A minibinder against a Bacteroidota DUF4157 domain-containing protein

The surface that this 74-residue binder covers on its target, a DUF4157 domain-containing protein from Bacteroidota, has three parts: an N-terminal strand edge with basic side chains nearby, a largely nonpolar stretch of loops and short strands, and an aromatic helical face bordered by more positive charge.

Target sequence: MRIYFVISARSNIAAMAIWPIIIANKTLKAKGLSAQTLLHEKIHHQQQLELLVIPFYLWYVIEWLLKWVIYKDRKRAYKELSFEREAYSNDNNMDYLKQRRLWGFIKYL

Starting binder: DEEEEEEEPNSPMGKAIRKIAEAAEETAERMDALDPDPDFPEDPPHLPFGLALILSVLRGDTSVLRALLVVIAQ

The predicted pose of the binder on its target:
């Protein structure tokens, strides 16, 4: 798996999973991604793979829009996304990917 | 099993990853400008990239989708 440090330093984006790669902020090149950040993005790789990558982004946006209507708060809607709840709940468990079953994000809807 | 790499800027992969990064960055900036939240200046960028992908396709611009397909096909 390859990590490309191509995101502009002026951006607030730290890293983004795009199966089969990760792109990351240029400011992180010297230190690299932390183990927790890397696991977080690898969980997103599994979500993308099981949803065939492109449908993952469609589901992501639609779920976010629905939750944004419900919560009326853009950042809360993001934090309440099933994909992100799965990733944040498990990115400190380094064995999670060995334990993860297919469609693991469904439990977080 | 992780590799840190810098891709050649003129290769198809290099152009694709920069296109994706630019799409995510530009969309994230627009979203933050419309609704700034200094307490949560966060990523992840999957949302702004997902929006960029979908909205570009809806307006007939396939460049972001094609960049994504290059990355998937490597």

The binder's acidic N-terminus pairs with target M1 and I3. Its first helix crosses target Y4, M16 and I18, its second lies against target Y57, Y60 and W64, and its third reaches target W19, I21 and I54. All structures, and all judgments of whether binding rises, falls or holds, are computed rather than measured. Each step alters the best design so far and is compared with it, and changes carry forward only where stated.

1. E7Q, E29D and E42L together are predicted to weaken binding greatly. Binder Q7 loses the contact with target Y4, and D29 in the first helix loses the salt bridge to target R10, probably because aspartate has less reach. Binder E2 also leaves target L38 and K42. The new loop leucine rests on target K75, apparently too little to compensate.

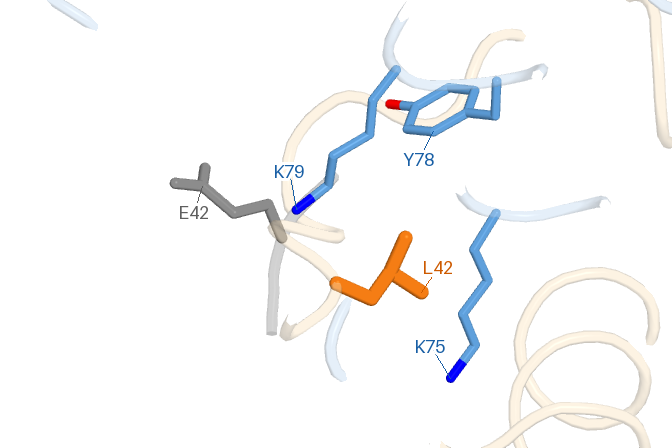
E42L near target K75, Y78 and K79, with the old binder laid onto the new pose, the old side chain gray, the new one orange and target residues blue. These views use one predicted model apiece and draw its polar contacts as dashes; the discussion ignores those that don't recur across predictions.

2. With E2N, E4L and P41A, predicted binding stays about the same. In the binder's strand, N2 gives up the salt bridge to target K42, L4 leaves target F5, and E3 loses its backbone pairing. The loop alanine only grazes target N12. The contacts do not explain why these losses cost so little.

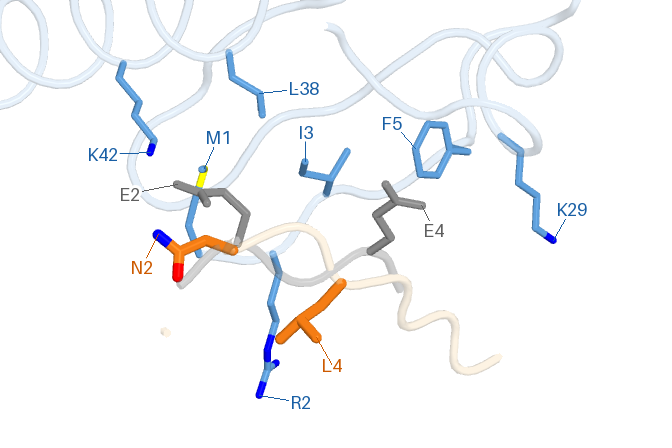
E2N and E4L beside target M1, R2, I3, F5 and K42.

3. E2Q, A28G and D35Y are expected to leave binding essentially unchanged. Binder Q2 trades the salt bridge with target K42 for a hydrogen bond to the backbone of target L33. Binder Y35 loses the salt bridge to target R74 but retains the packing and backbone hydrogen bond, and G28 sheds only a faint contact. A new salt bridge from binder E25 to target R10 may offset the losses.

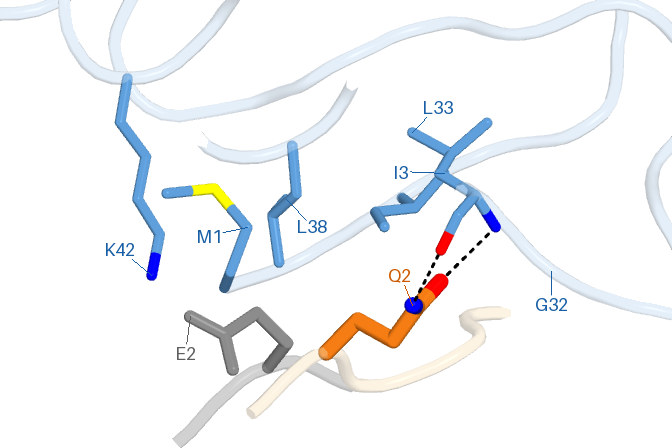
E2Q among target I3, L33, L38 and K42.

4. The combination E5P, L47K and I54F is predicted to weaken binding. Binder E5 had a salt bridge to target R2 and a backbone hydrogen bond with target I3; proline, lacking both charge and an amide hydrogen, keeps neither. Binder K47 still lies on target Y60 and W64, but brings a charge to a site that probably prefers hydrocarbon. Binder F54 exchanges target V61 for Y57.

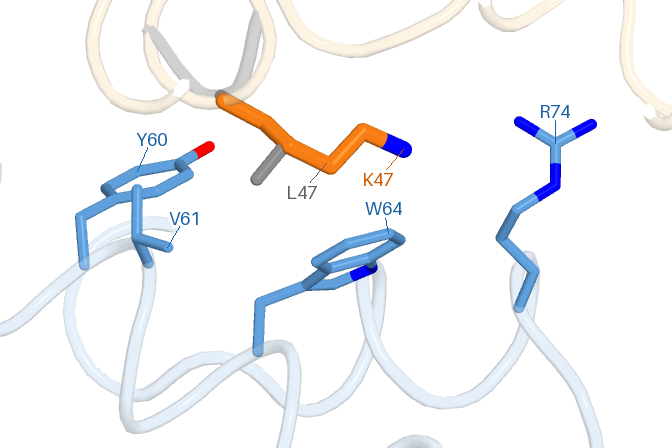
L47K against target Y60, V61, W64 and R74.

5. Binding is predicted to weaken with E3Q, L47T and G50L. Binder Q3 loses the salt bridge to target R2 and the backbone pairing with target M1 and I3, suggesting a looser strand. In the binder's second helix, the smaller, more polar T47 still meets target Y60 and W64, while L50 spreads over target Y57, Y60 and V61. The added packing does not rescue the set.

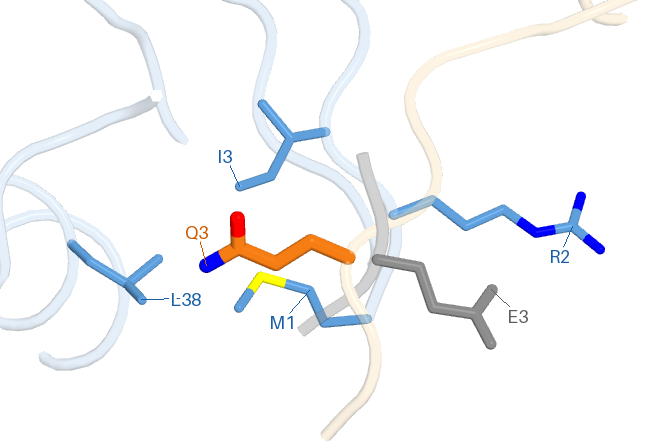
E3Q beside target M1, R2, I3 and L38.

6. E6G, L47K and V71I are predicted to weaken binding. Glycine removes the binder's salt bridge to target K29, while binder I71 touches target I21 as valine did. Binder K47 stays on target Y60 and W64 but sits close to target R74, so repulsion between like charges may contribute.

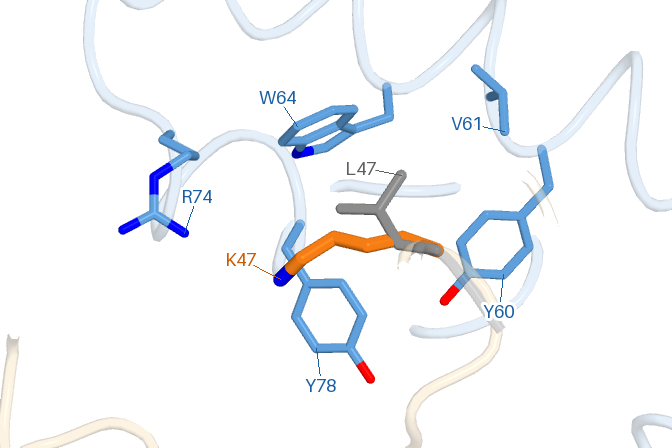
L47K with target Y60, W64, R74 and Y78.

7. D32R, P45A and G50A are predicted to strengthen binding. Binder G50 only skimmed the aromatic face, whereas A50 settles against target Y57 and Y60, and neighbouring binder L51 gains target W64. Alanine plausibly fills a shallow gap while steadying the helix. Binder A45 keeps target I13 and M16, and R32, like the aspartate before it, hardly reaches target N12. No single change can be credited, and all three enter the best design so far.

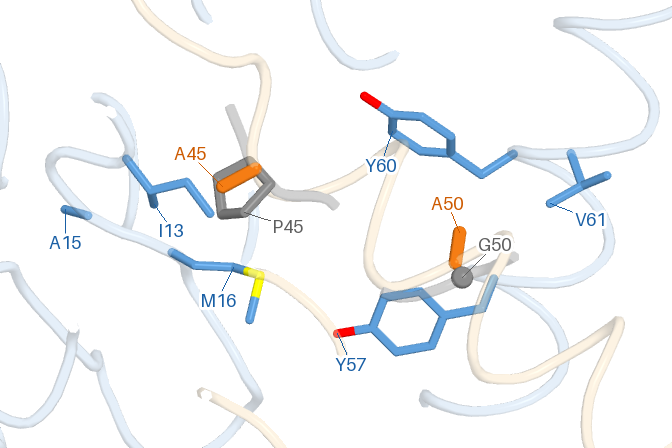
P45A and G50A facing target I13, M16, Y57 and Y60.

8. With D1N, E4V and F40E, binding is predicted to strengthen. Binder N1 forms a backbone hydrogen bond with target M1, which D1 no longer made after step 7. Binder V4 retains the contact with target F5, and as a nonpolar, strand-favoring residue may suit it better than glutamate. Binder E40 gives up the loop's packing on target Y78 and K79, so its contacts show no benefit. The three changes carry forward together.

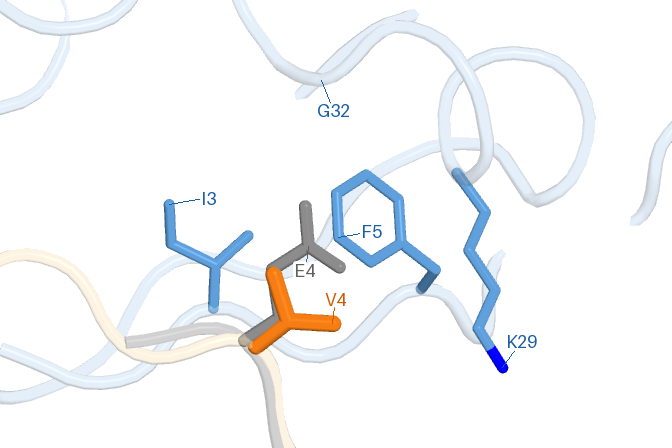
E4V next to target I3, F5 and K29.

9. M13A, D43Q and V71Y are predicted to weaken binding. Binder M13 spanned target Y4 and I21; alanine reaches neither, probably leaving a gap beneath the first helix. Binder Q43 moves its backbone hydrogen bond from target N12 to A14. Binder Y71 remains on target I21, but the adjacent binder I72 loses target W19.

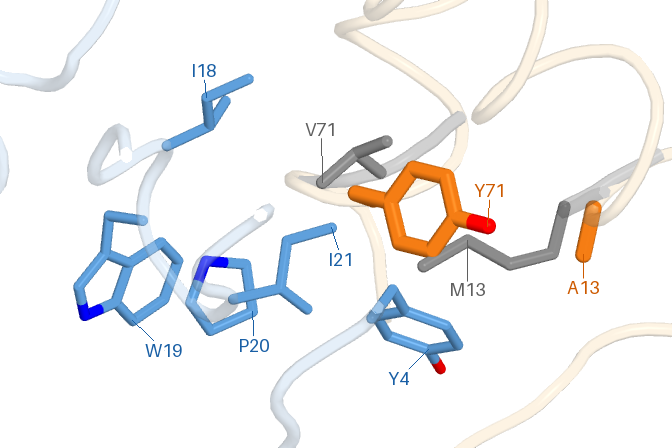
V71Y and M13A around target Y4, W19 and I21.

10. A large weakening of binding is predicted for A24K, M31W and H46W. Each larger side chain touches more: binder K24 adds target I7, W31 meets target W64 and R74, and W46 extends to target I18, Q48 and F56, among others. However, the hydrogen bond from binder H46 to the backbone of target A17 disappears, and binder E25 leaves target I7, S8 and S11. The extra bulk may displace well-placed polar contacts.

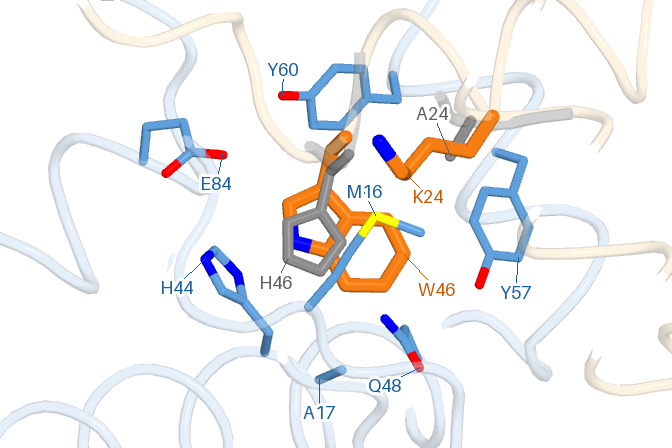
H46W and A24K among target M16, A17, H44, Y57 and Y60.

11. G14A, H46Q and A50G are predicted to preserve binding at about the same level. Binder Q46 keeps the hydrogen bond to the backbone of target A17 and adds others to target Q48 and Y57. These may balance the packing lost when binder position 50 returns to glycine, along with losses in the N-terminal pairing. Binder position 14 makes no lasting target contact in either form.

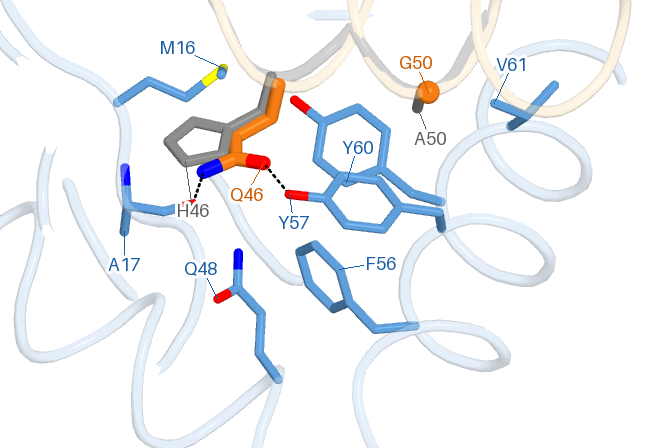
H46Q and A50G near target A17, Q48, Y57 and Y60.

12. A28P, L47F and I54H are predicted to weaken binding severely. Previously, binder A28 touched target I13, L47 lay on target Y60, W64 and Y78, and I54 covered target Y57, L58 and V61. The variant cannot be placed reliably, so its contacts are unknown. Proline may distort the first helix, and histidine may be too polar for the patch that isoleucine covered.

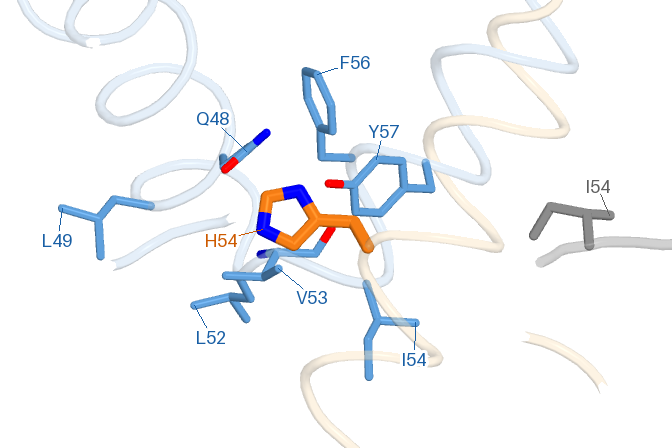
I54H, with the variant laid onto the earlier design's pose, shown with target V53, I54, F56 and Y57.

13. For E2K, D35E and L47F, the prediction is much weaker binding. Reversing the charge at binder position 2 removes the salt bridge to target K42 and may add a repulsion that the neutral residues of steps 2 and 3 avoided. Binder E35 keeps its salt bridge to target R74 but lets go of target K75. Binder F47 meets the same aromatic residues as leucine, although nearby binder L51 loses target V61.

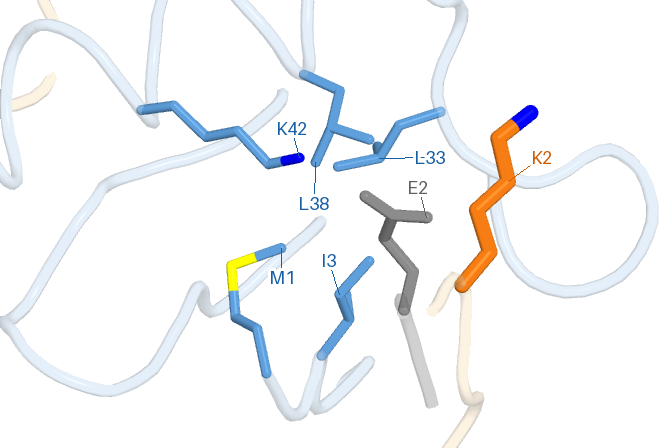
E2K beside target I3, L38 and K42.

14. I20S, A28V and D43E are predicted to weaken binding sharply. All three binder positions lose their partners, target I18, I13 and N12 respectively, and the binder shifts on the surface. Small, polar serine is probably a poor substitute for isoleucine against target I18, though the shift makes cause hard to separate from consequence.

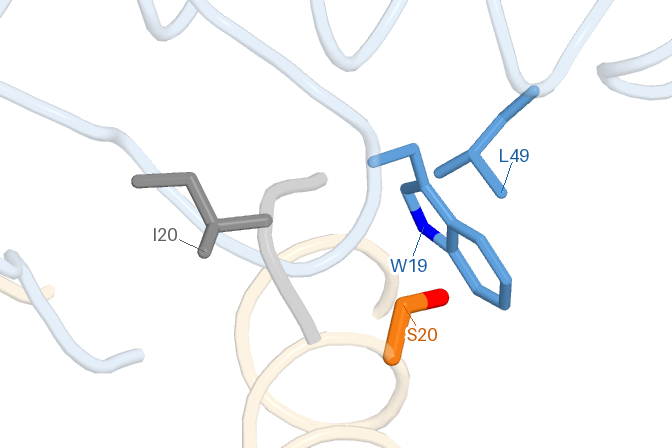
I20S, with the old binder laid onto the new pose, shown with target W19 and L49.

15. N1D, A24V and A45P, which include two returns to starting residues, are predicted to weaken binding. Binder D1 loses the backbone hydrogen bond with target M1. Binder V24 and P45 both add target I13 while keeping M16, but binder A28 loses target I13, A50 loses target Y60 and I54 loses target Y57. Extra bulk around target M16 may disturb how both helices sit.

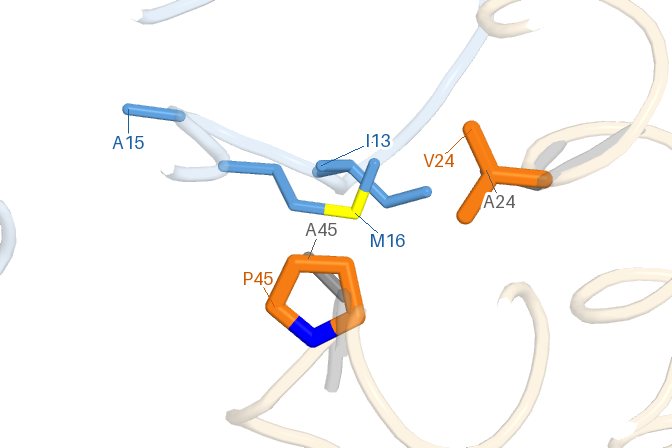
A45P and A24V over target I13, A15 and M16.

16. Weaker binding is predicted for V4W, L47V and L69A. Binder W4 adds target I3 to its contact with F5, but the backbone hydrogen bond between binder N1 and target M1 is lost. Binder V47 keeps leucine's aromatic partners, perhaps less snugly. In the third helix, binder A69 no longer reaches target I54, probably uncovering nonpolar surface.

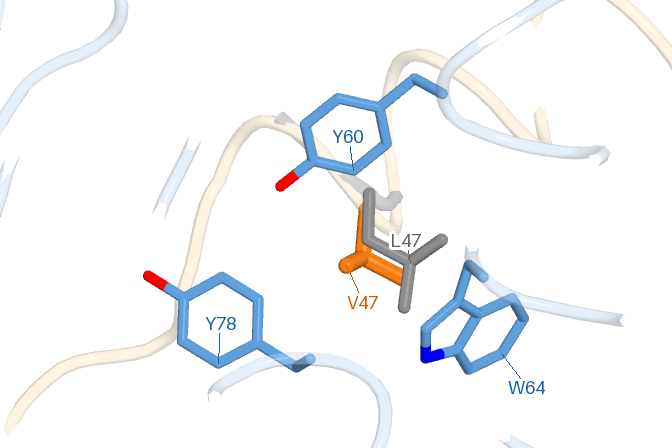
L47V against target Y60, W64 and Y78.

17. A45M, A50L and L65F are predicted to weaken binding greatly. Binder M45 leaves target M16 for I13 and Y78 and forms a backbone hydrogen bond with target A15. Binder L50 adds target V61, and F65 stays on target I54. Meanwhile binder E25 loses target S11 and binder D35 loses target K75, suggesting that larger residues in close quarters unseat contacts elsewhere.

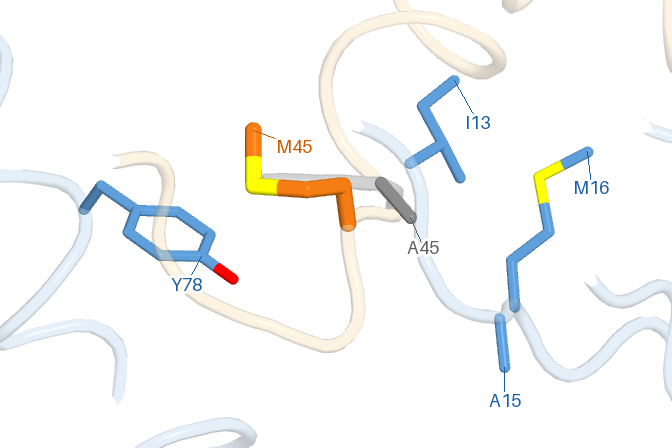
A45M among target I13, A15, M16 and Y78.

The best design overall comes from step 8. It carries D1N, E4V, D32R, F40E, P45A and G50A, has a confidently modelled interface, and is predicted to bind more strongly than the starting binder.

Final binder: NEEVEEEEPNSPMGKAIRKIAEAAEETAERMRALDPDPDEPEDPAHLPFALALILSVLRGDTSVLRALLVVIAQ

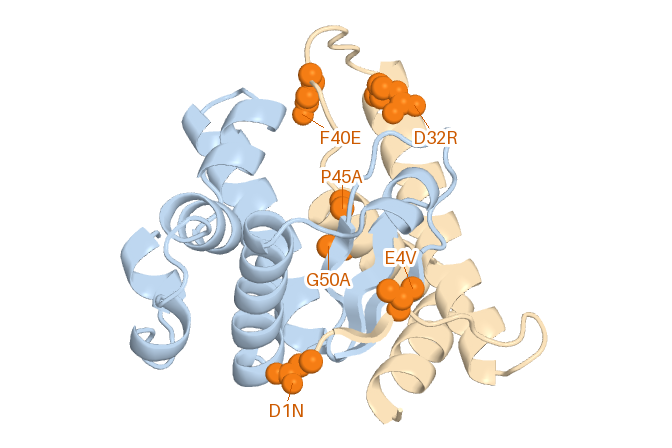
The final complex, with the target pale blue, the binder pale orange and side chains that differ from the start as orange spheres.

Since every step combines changes, what this target wants at any one position is an inference. Along the strand edge, the predictions favor backbone pairing with target M1 and I3, valine at binder position 4 against target F5, and binder glutamates at 3, 5 and 6 facing target R2 and K29. Binder position 2 accepts an acid or a neutral amide. Binder D35 and D37 complement the basic patch at target R74 and K75, although tyrosine at 35 is tolerated.

Across the middle, the predictions favor nonpolar side chains of fitting size: binder M13, I17 and I20 over target Y4, I18 and I21; binder L47, L51 and I54 on the aromatic helix; and binder L69 and I72 toward target I54 and W19. Every step that replaces binder L47 fares worse. Binder positions 24, 28, 45 and 50 do best when small, and position 46 suits histidine or glutamine, either of which hydrogen bonds to the backbone of target A17. The predictions disfavor lysine near target K42 or R74, proline in the paired N-terminus or within the first helix, trimmed hydrophobic anchors, and added bulk where the helices already lie close to the target.